An arginine in a loop is the most distinctive residue of this site on the SCP2 sterol-binding domain-containing protein from Aquidulcibacter sp. It places a positive charge beside a largely nonpolar helical surface.

Target sequence: MAYRRNTIASVPFASLEWGKALMERLNLNTAYARLAATWQGAVLFQDTETCRFLWLDIYEGKCRDVAAWTSTGDPATRDAPFVFRARTAVWRRLCEGTLHPTTALATRQLKVTGNMLQVMRYAQATVAMVKSAQEVSTSWT

Starting nanobody (VHH) sequence: QVQLVETGGGLVQPGGSLRLSCTASGFADLYDFYTWYRQAPGKQRELVAVIDTLTDKANYTDSVRGRFTISRDNTKNMVYLQMNSLKPEDTAVYYCNVFPNTSWGQGTQVTVSS

A model of the two together, with the target as the first chain:
Amino acid sequence: MAYRRNTIASVPFASLEWGKALMERLNLNTAYARLAATWQGAVLFQDTETCRFLWLDIYEGKCRDVAAWTSTGDPATRDAPFVFRARTAVWRRLCEGTLHPTTALATRQLKVTGNMLQVMRYAQATVAMVKSAQEVSTSWT
Amino acid sequence: QVQLVETGGGLVQPGGSLRLSCTASGFADLYDFYTWYRQAPGKQRELVAVIDTLTDKANYTDSVRGRFTISRDNTKNMVYLQMNSLKPEDTAVYYCNVFPNTSWGQGTQVTVSS
Repeated sequence: MAYRRNTIASVPFASLEWGKALMERLNLNTAYARLAATWQGAVLFQDTETCRFLWLDIYEGKCRDVAAWTSTGDPATRDAPFVFRARTAVWRRLCEGTLHPTTALATRQLKVTGNMLQVMRYAQATVAMVKSAQEVSTSWT
Repeated sequence: QVQLVETGGGLVQPGGSLRLSCTASGFADLYDFYTWYRQAPGKQRELVAVIDTLTDKANYTDSVRGRFTISRDNTKNMVYLQMNSLKPEDTAVYYCNVFPNTSWGQGTQVTVSS
């Protein structure tokens, strides 16, 4: 019997599976590789409502590793000079393309711990990363 | 739209000081981050300083840290860049802005020469 269609299963936002899917997309994103070519340092993403953390090892335009966990405690348990924090709805709007990343930063919907001058310097790399995130089939809970 | 007017540039000797002023009009009070950039001839515009208007915390590029100070007044319509211990490599057109606005004013020329 013919299938109606095959679909790729969605994965929970900021899960390890989600992070690995993002890493694959990001490492194929040539615009990101160019825009982030001089960036060295891990980044940590936090959903403040689900208590999910996604850690990305970002080095010179590549994502080399990911880790994911949930915690109600202090997010500083893993070295990341930059922490990006937001509520679930904000992460969803970024991933769905209804909120631009630079607007989210400028209005503090996406909150940053770390050197904001450095974040601003790489704002277009952030836009490119979000475009890769928009390619991941995501479930929201 | 946001309009940005930079003033206070001029010619100064090495080791001198200048204070740049920026008048931001329009919806500038909606923005949380005021910035100074500079552009030397033949170079790309570079971010020099940022101030967070909610916390008053500032960050600087390494080449100006300790010599330049970004500040704002209580009305939030004026932003300043105090530039001390000026060097010839600080010669550039200086621009203020609010993140993430992409429109620029005419800038103000700073020239440091002996």

Numbering is sequential along each chain and follows no antibody scheme. All structures and binding effects described here come from computation, and none has been measured.

In the starting model that arginine, target R108, forms salt bridges with binder D32 and D52 and touches binder L54. Binder F33, L47, V50, F99 and P100 cover the neighbouring surface, which includes target T102, A106, M116, L117, M120 and A123. Each trial mutates the incumbent, the best binder so far, and is compared with it.

## Trial 1: D32E

D32E, in CDR1, scores far below the incumbent. The aspartate forms a salt bridge with target R108, whereas the glutamate variant cannot be placed reliably on the target. The charge is unchanged, so a negative side chain here is evidently not sufficient.

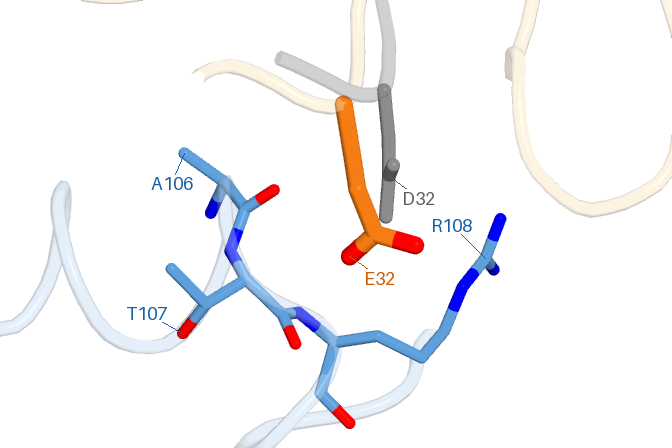
D32E beside target A106, T107 and R108, with the old side chain in gray, the new one in orange and target residues in blue. These views use one predicted model apiece and draw its polar contacts as dashes; only those that persist from model to model count as bonds in the text.

## Trial 2: F33M

With F33M, also in CDR1, the design scores far below the incumbent. The phenylalanine lies against target A106, R108, M116 and M120, and with methionine the binding mode becomes uncertain. A flexible chain probably cannot replace a broad ring that spans loop and helices.

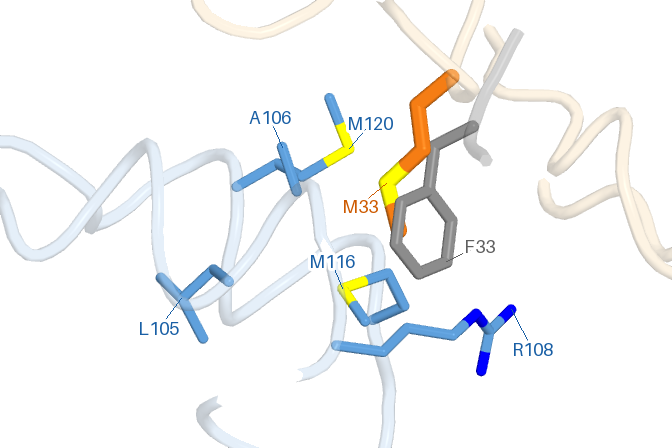
F33M among target L105, A106, R108, M116 and M120.

## Trial 3: F33V+V50I

F33V+V50I scores far below the incumbent. It removes the ring at 33 and enlarges the CDR2 valine that rests on target L117 and M120, and no dependable complex emerges. Trial 2 makes the lost ring a plausible cause, but the two mutations are not separated.

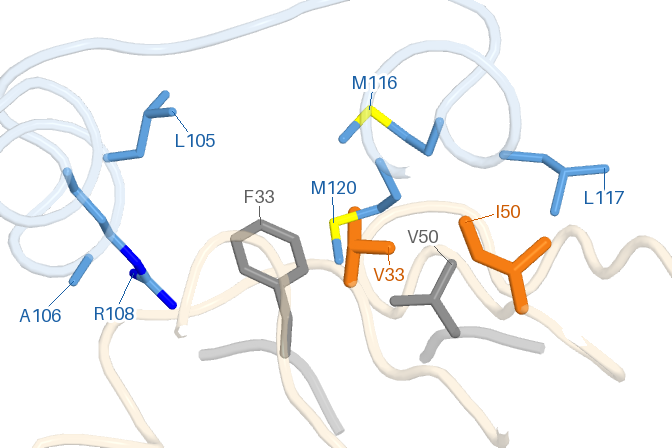
F33V+V50I with target L105, A106, R108, M116, L117 and M120.

## Trial 4: D52N

The CDR2 mutation D52N scores far below the incumbent. Asparagine keeps the shape of aspartate but lacks the charge for its salt bridge to target R108, and the variant has no reliable pose. This suggests that the charge itself matters at 52.

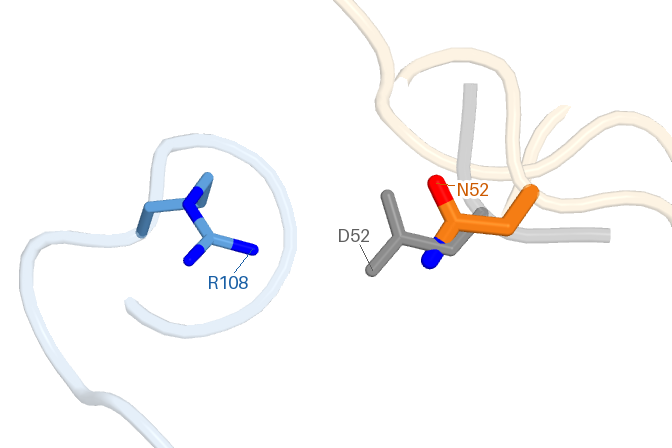
D52N next to target R108.

## Trial 5: D32R+L54R

Together, D32R+L54R score far below the incumbent. Both original residues, in CDR1 and CDR2 respectively, touch target R108. The variant's placement is uncertain, but repulsion between that arginine and the two new ones is a likely explanation.

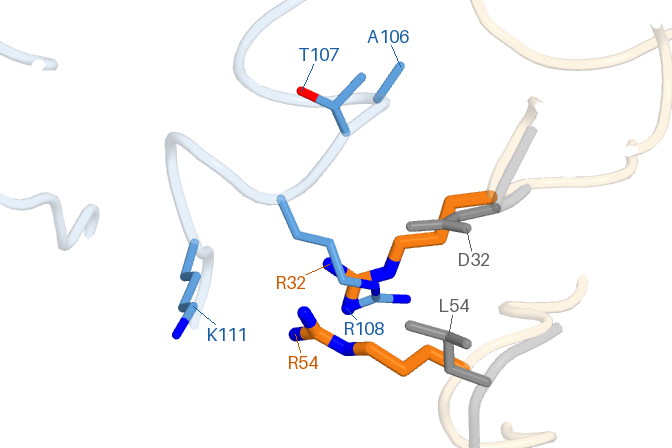
D32R+L54R laid onto the earlier design's pose, with target A106, T107, R108 and K111.

## Trial 6: F99V

F99V, in CDR3, scores far below the incumbent. The ring reaches target T102, A106, M120 and A123, and with valine the model finds no convincing arrangement. A short, branched side chain probably leaves much of this helical patch uncovered.

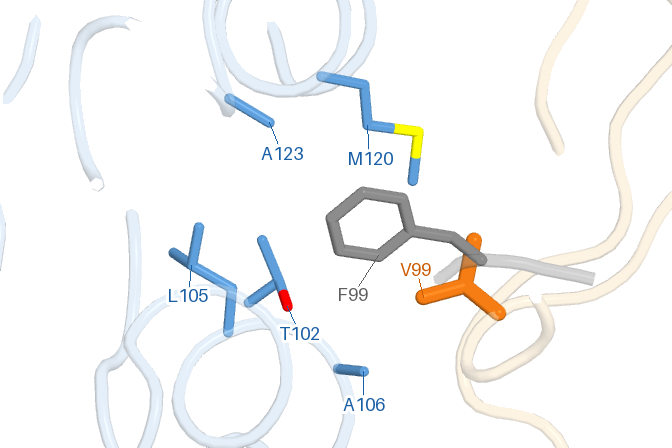
F99V superimposed on the earlier design's pose, with target T102, L105, A106, M120 and A123.

## Trial 7: N59Y+F99Q

The pair N59Y+F99Q scores far below the incumbent. Binder N59, in CDR2, only grazes target N115, M116 and L117, while F99 is central to the nonpolar contact. The variant has no trustworthy pose. Exchanging the ring for a polar amide is the likelier cause, although the tyrosine may contribute.

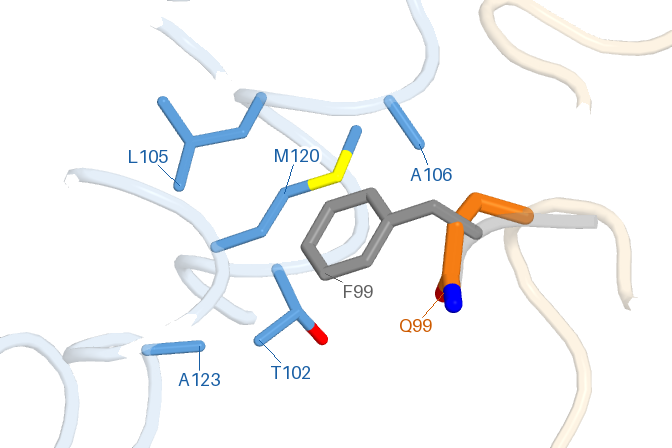
F99Q laid onto the earlier design's pose, with target T102, L105, A106, M120 and A123.

## Trial 8: D32N

D32N scores above the starting design and becomes the incumbent. The asparagine gives up the salt bridge to target R108 but still lies against it, and forms a hydrogen bond to the backbone of target A106. Binder F33 loses its contact with target M120. Unlike a carboxylate, an amide can donate a hydrogen bond, which may outweigh the lost ion pair. The same substitution thus has opposite effects at 32 and 52, though both aspartates pair with the same arginine.

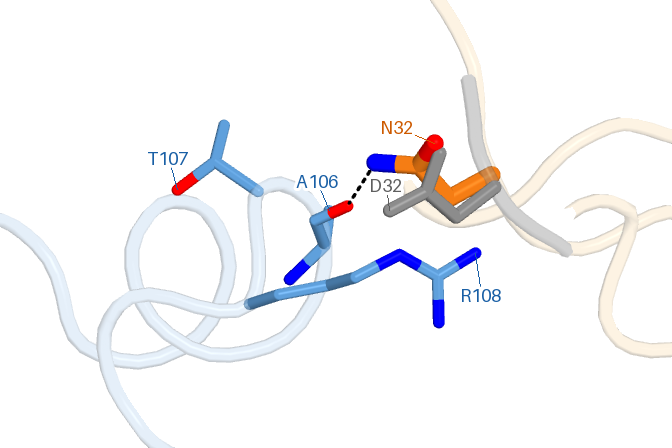
D32N beside target A106, T107 and R108.

## Trial 9: V50M

V50M scores below the incumbent and is dropped. Methionine keeps the valine's contacts with target L117 and M120 and also reaches M116. Binder F33 gains contact with target R108 and M120, while binder N59 shifts from target N115 to L117. The added contacts do not explain the decline, though a longer side chain may fit less comfortably here.

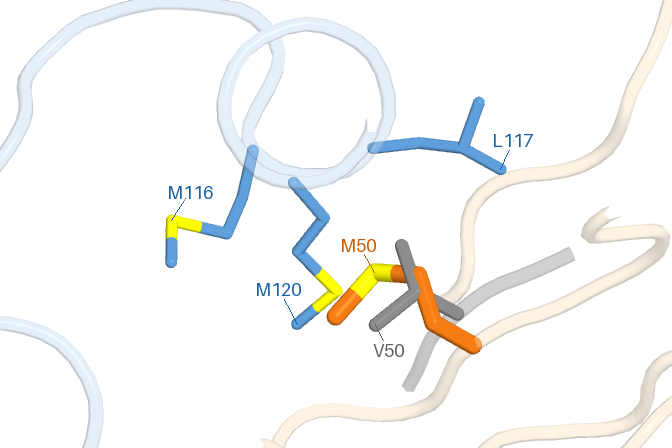
V50M against target M116, L117 and M120.

## Trial 10: N32Y+L54E

N32Y+L54E scores above the incumbent, and both mutations are carried forward. Y32 bonds to the backbone of target A106 through its own backbone and rests against T107 and R108. E54 touches target R108 as the leucine did, with a complementary charge but no modelled salt bridge.

Nearby, binder Y31 gains contact with target A106 and T107, and binder F33 with R108, while binder P100 leaves target T102. A closer fit of CDR1 may account for the improvement, but neither mutation can be credited alone.

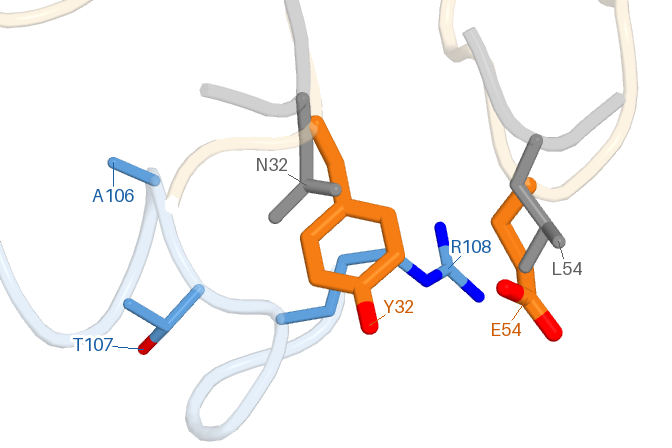
N32Y+L54E with target A106, T107 and R108.

## Trial 11: Y32I+P100L

With Y32I+P100L, the design scores far below the incumbent. I32 keeps the backbone bond to target A106 and adds a hydrogen bond to R108, but does not reach T107. In CDR3, L100 exchanges the proline's contact with target A106 for T102, L105 and A123. Binder F33 moves from target A106 and R108 to V119 and M120, and binder L47 loses target L117. This rearrangement may be the cost, and either mutation could drive it.

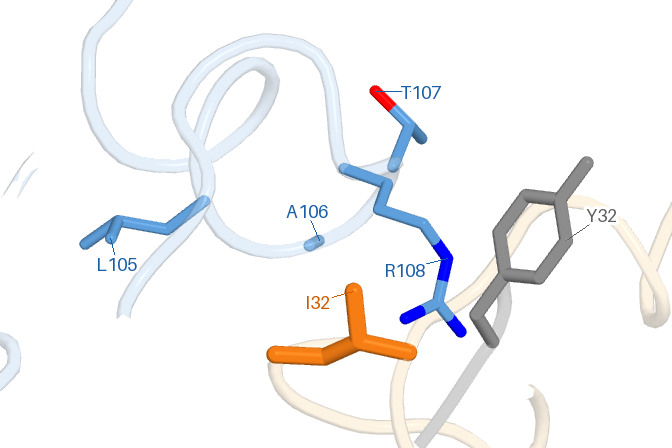
Y32I beside target L105, A106, T107 and R108.

## Trial 12: L30F+P100S

L30F+P100S scores below the incumbent. Position 30, in CDR1, only brushes the target with either side chain. S100 touches target T102 instead of A106, while binder F33 trades target A106 and R108 for M120, and binder Y31 loses target T107. The rigid proline may help hold the binder over A106, although it is never replaced on its own.

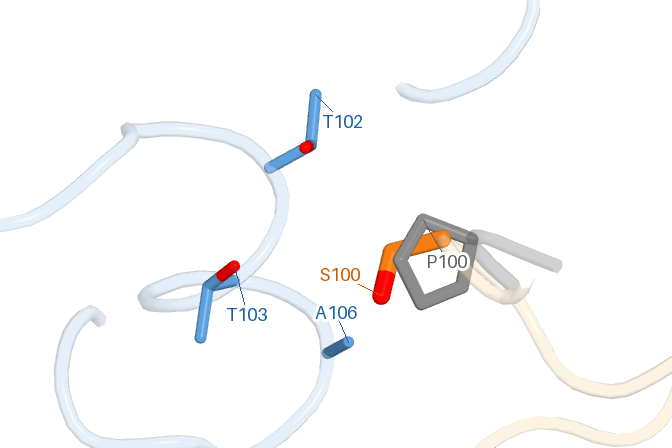
P100S near target T102, T103 and A106.

## Trial 13: F99H

F99H scores far below the incumbent. Phenylalanine covers target T102, A106, M120 and A123, whereas the histidine variant cannot be positioned with confidence. Histidine is aromatic but smaller and more polar, so this patch appears to need hydrophobic bulk as well as a flat shape.

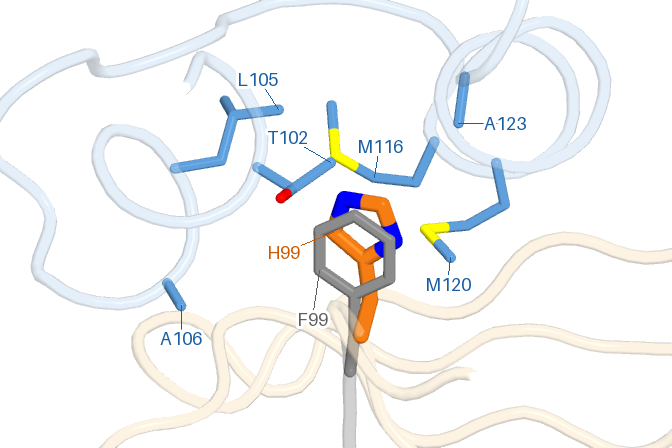
F99H among target T102, L105, A106, M116, M120 and A123.

## Trial 14: V50F

The V50F variant scores far below the incumbent. Like methionine, phenylalanine adds target M116 to the contacts with L117 and M120. However, binder Y32 loses its backbone bond to target A106 and its contact with T107, and binder F33 moves from A106 to M120. Bulk at 50 seems to push CDR1 out of place.

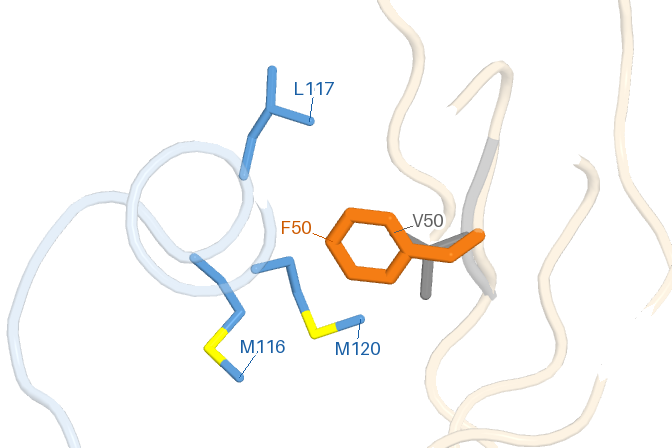
V50F with target M116, L117 and M120, the old binder laid onto the new pose.

## Trial 15: N59H

N59H scores above the incumbent and is retained. Histidine lies against target N115, in a loop, just as the asparagine does in the incumbent. The contacts are unchanged and do not explain the gain, though the ring may offer a better-fitting surface.

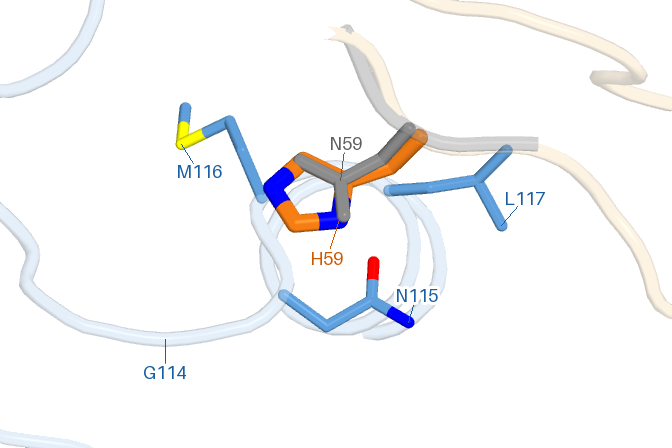
N59H near target G114, N115, M116 and L117.

## Trial 16: F33L+E54V

F33L+E54V scores far below the incumbent. L33 keeps target M116 but loses A106 and R108, and V54 still touches R108 but carries no charge. Binder Y32 loses target T107 and exchanges its backbone bond with A106 for a hydrogen bond to the backbone of L105. The result agrees with the earlier replacements of F33, although E54V may share responsibility.

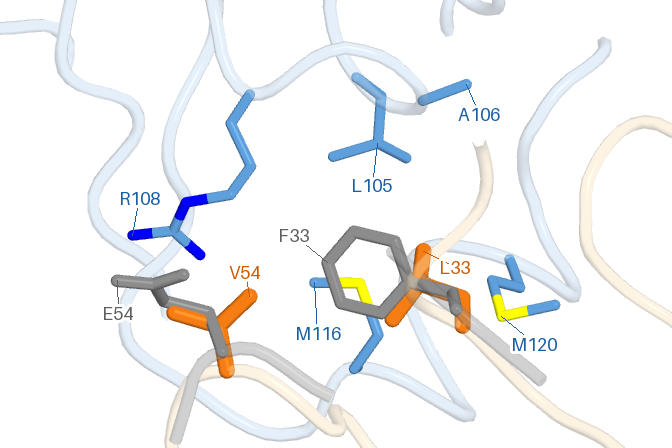
F33L+E54V with target L105, A106, R108, M116 and M120.

## Trial 17: D52V

With D52V, the design scores far below the incumbent. Valine cannot form the salt bridge to target R108, and the complex is no longer well defined. Polar and nonpolar neutral replacements both fare badly, which strengthens the inference that 52 needs its charge.

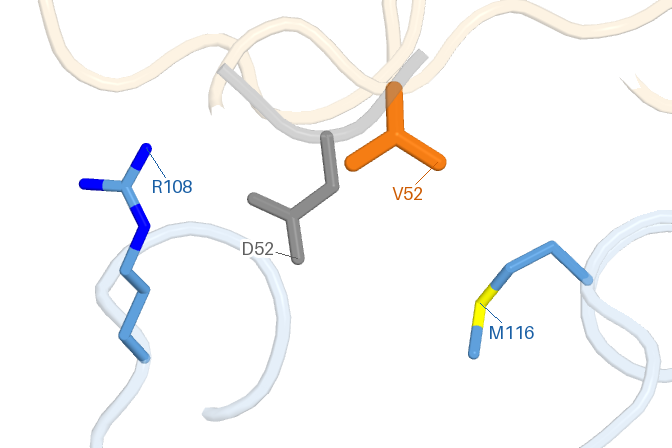
D52V next to target R108 and M116.

## Trial 18: F99V

F99V, now applied to a binder carrying Y32, E54 and H59, scores far below the incumbent. The ring covers target T102, A106 and M120, and its removal again leaves no reliable pose. The gains in CDR1 and CDR2 apparently cannot compensate for it.

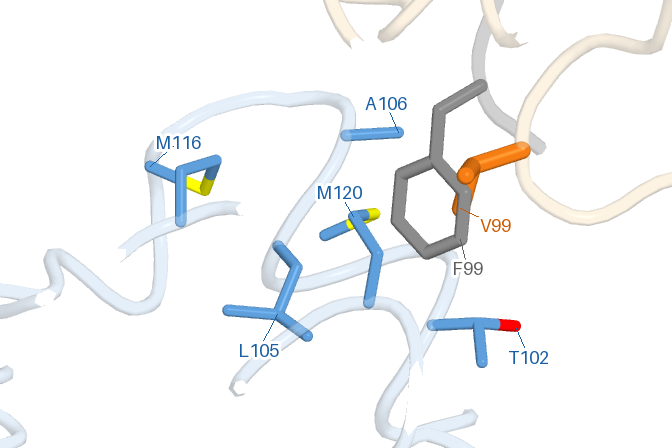
F99V among target T102, L105, A106, M116 and M120.

## The resulting design

The best design is the incumbent from trial 15, which differs from the start by D32Y+L54E+N59H. It scores far above the starting nanobody, and its interface is predicted with confidence.

Final sequence: QVQLVETGGGLVQPGGSLRLSCTASGFADLYYFYTWYRQAPGKQRELVAVIDTETDKAHYTDSVRGRFTISRDNTKNMVYLQMNSLKPEDTAVYYCNVFPNTSWGQGTQVTVSS

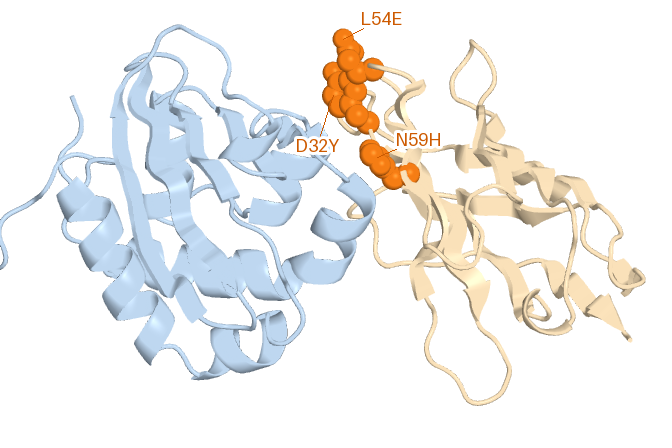
The whole final complex, with the target in pale blue, the binder in pale orange and the side chains that differ from the start as orange spheres.

The predictions favor a binder built on three positions: a negatively charged aspartate at 52 paired with target R108, a phenylalanine at 33 across target A106, R108 and M116, and another at 99 over target T102, A106 and M120.

Around this core, they favor tyrosine at 32, bonded backbone to backbone with target A106, in combination with glutamate at 54, and histidine at 59 against target N115. A compact valine at 50 suits target L117 and M120, and proline at 100 appears worth keeping, on evidence from paired mutations only. Binder Y31, T35 and L47 add packing and T61 forms a hydrogen bond to target R121, but these positions are untested.

For predicted binding, the changes to avoid are neutralizing 52, replacing either phenylalanine with a smaller or more polar side chain, placing arginines together at 32 and 54, and enlarging 50 to methionine or phenylalanine. Extra contacts at one position do not appear to repay displacing CDR1 from target A106, T107 and R108.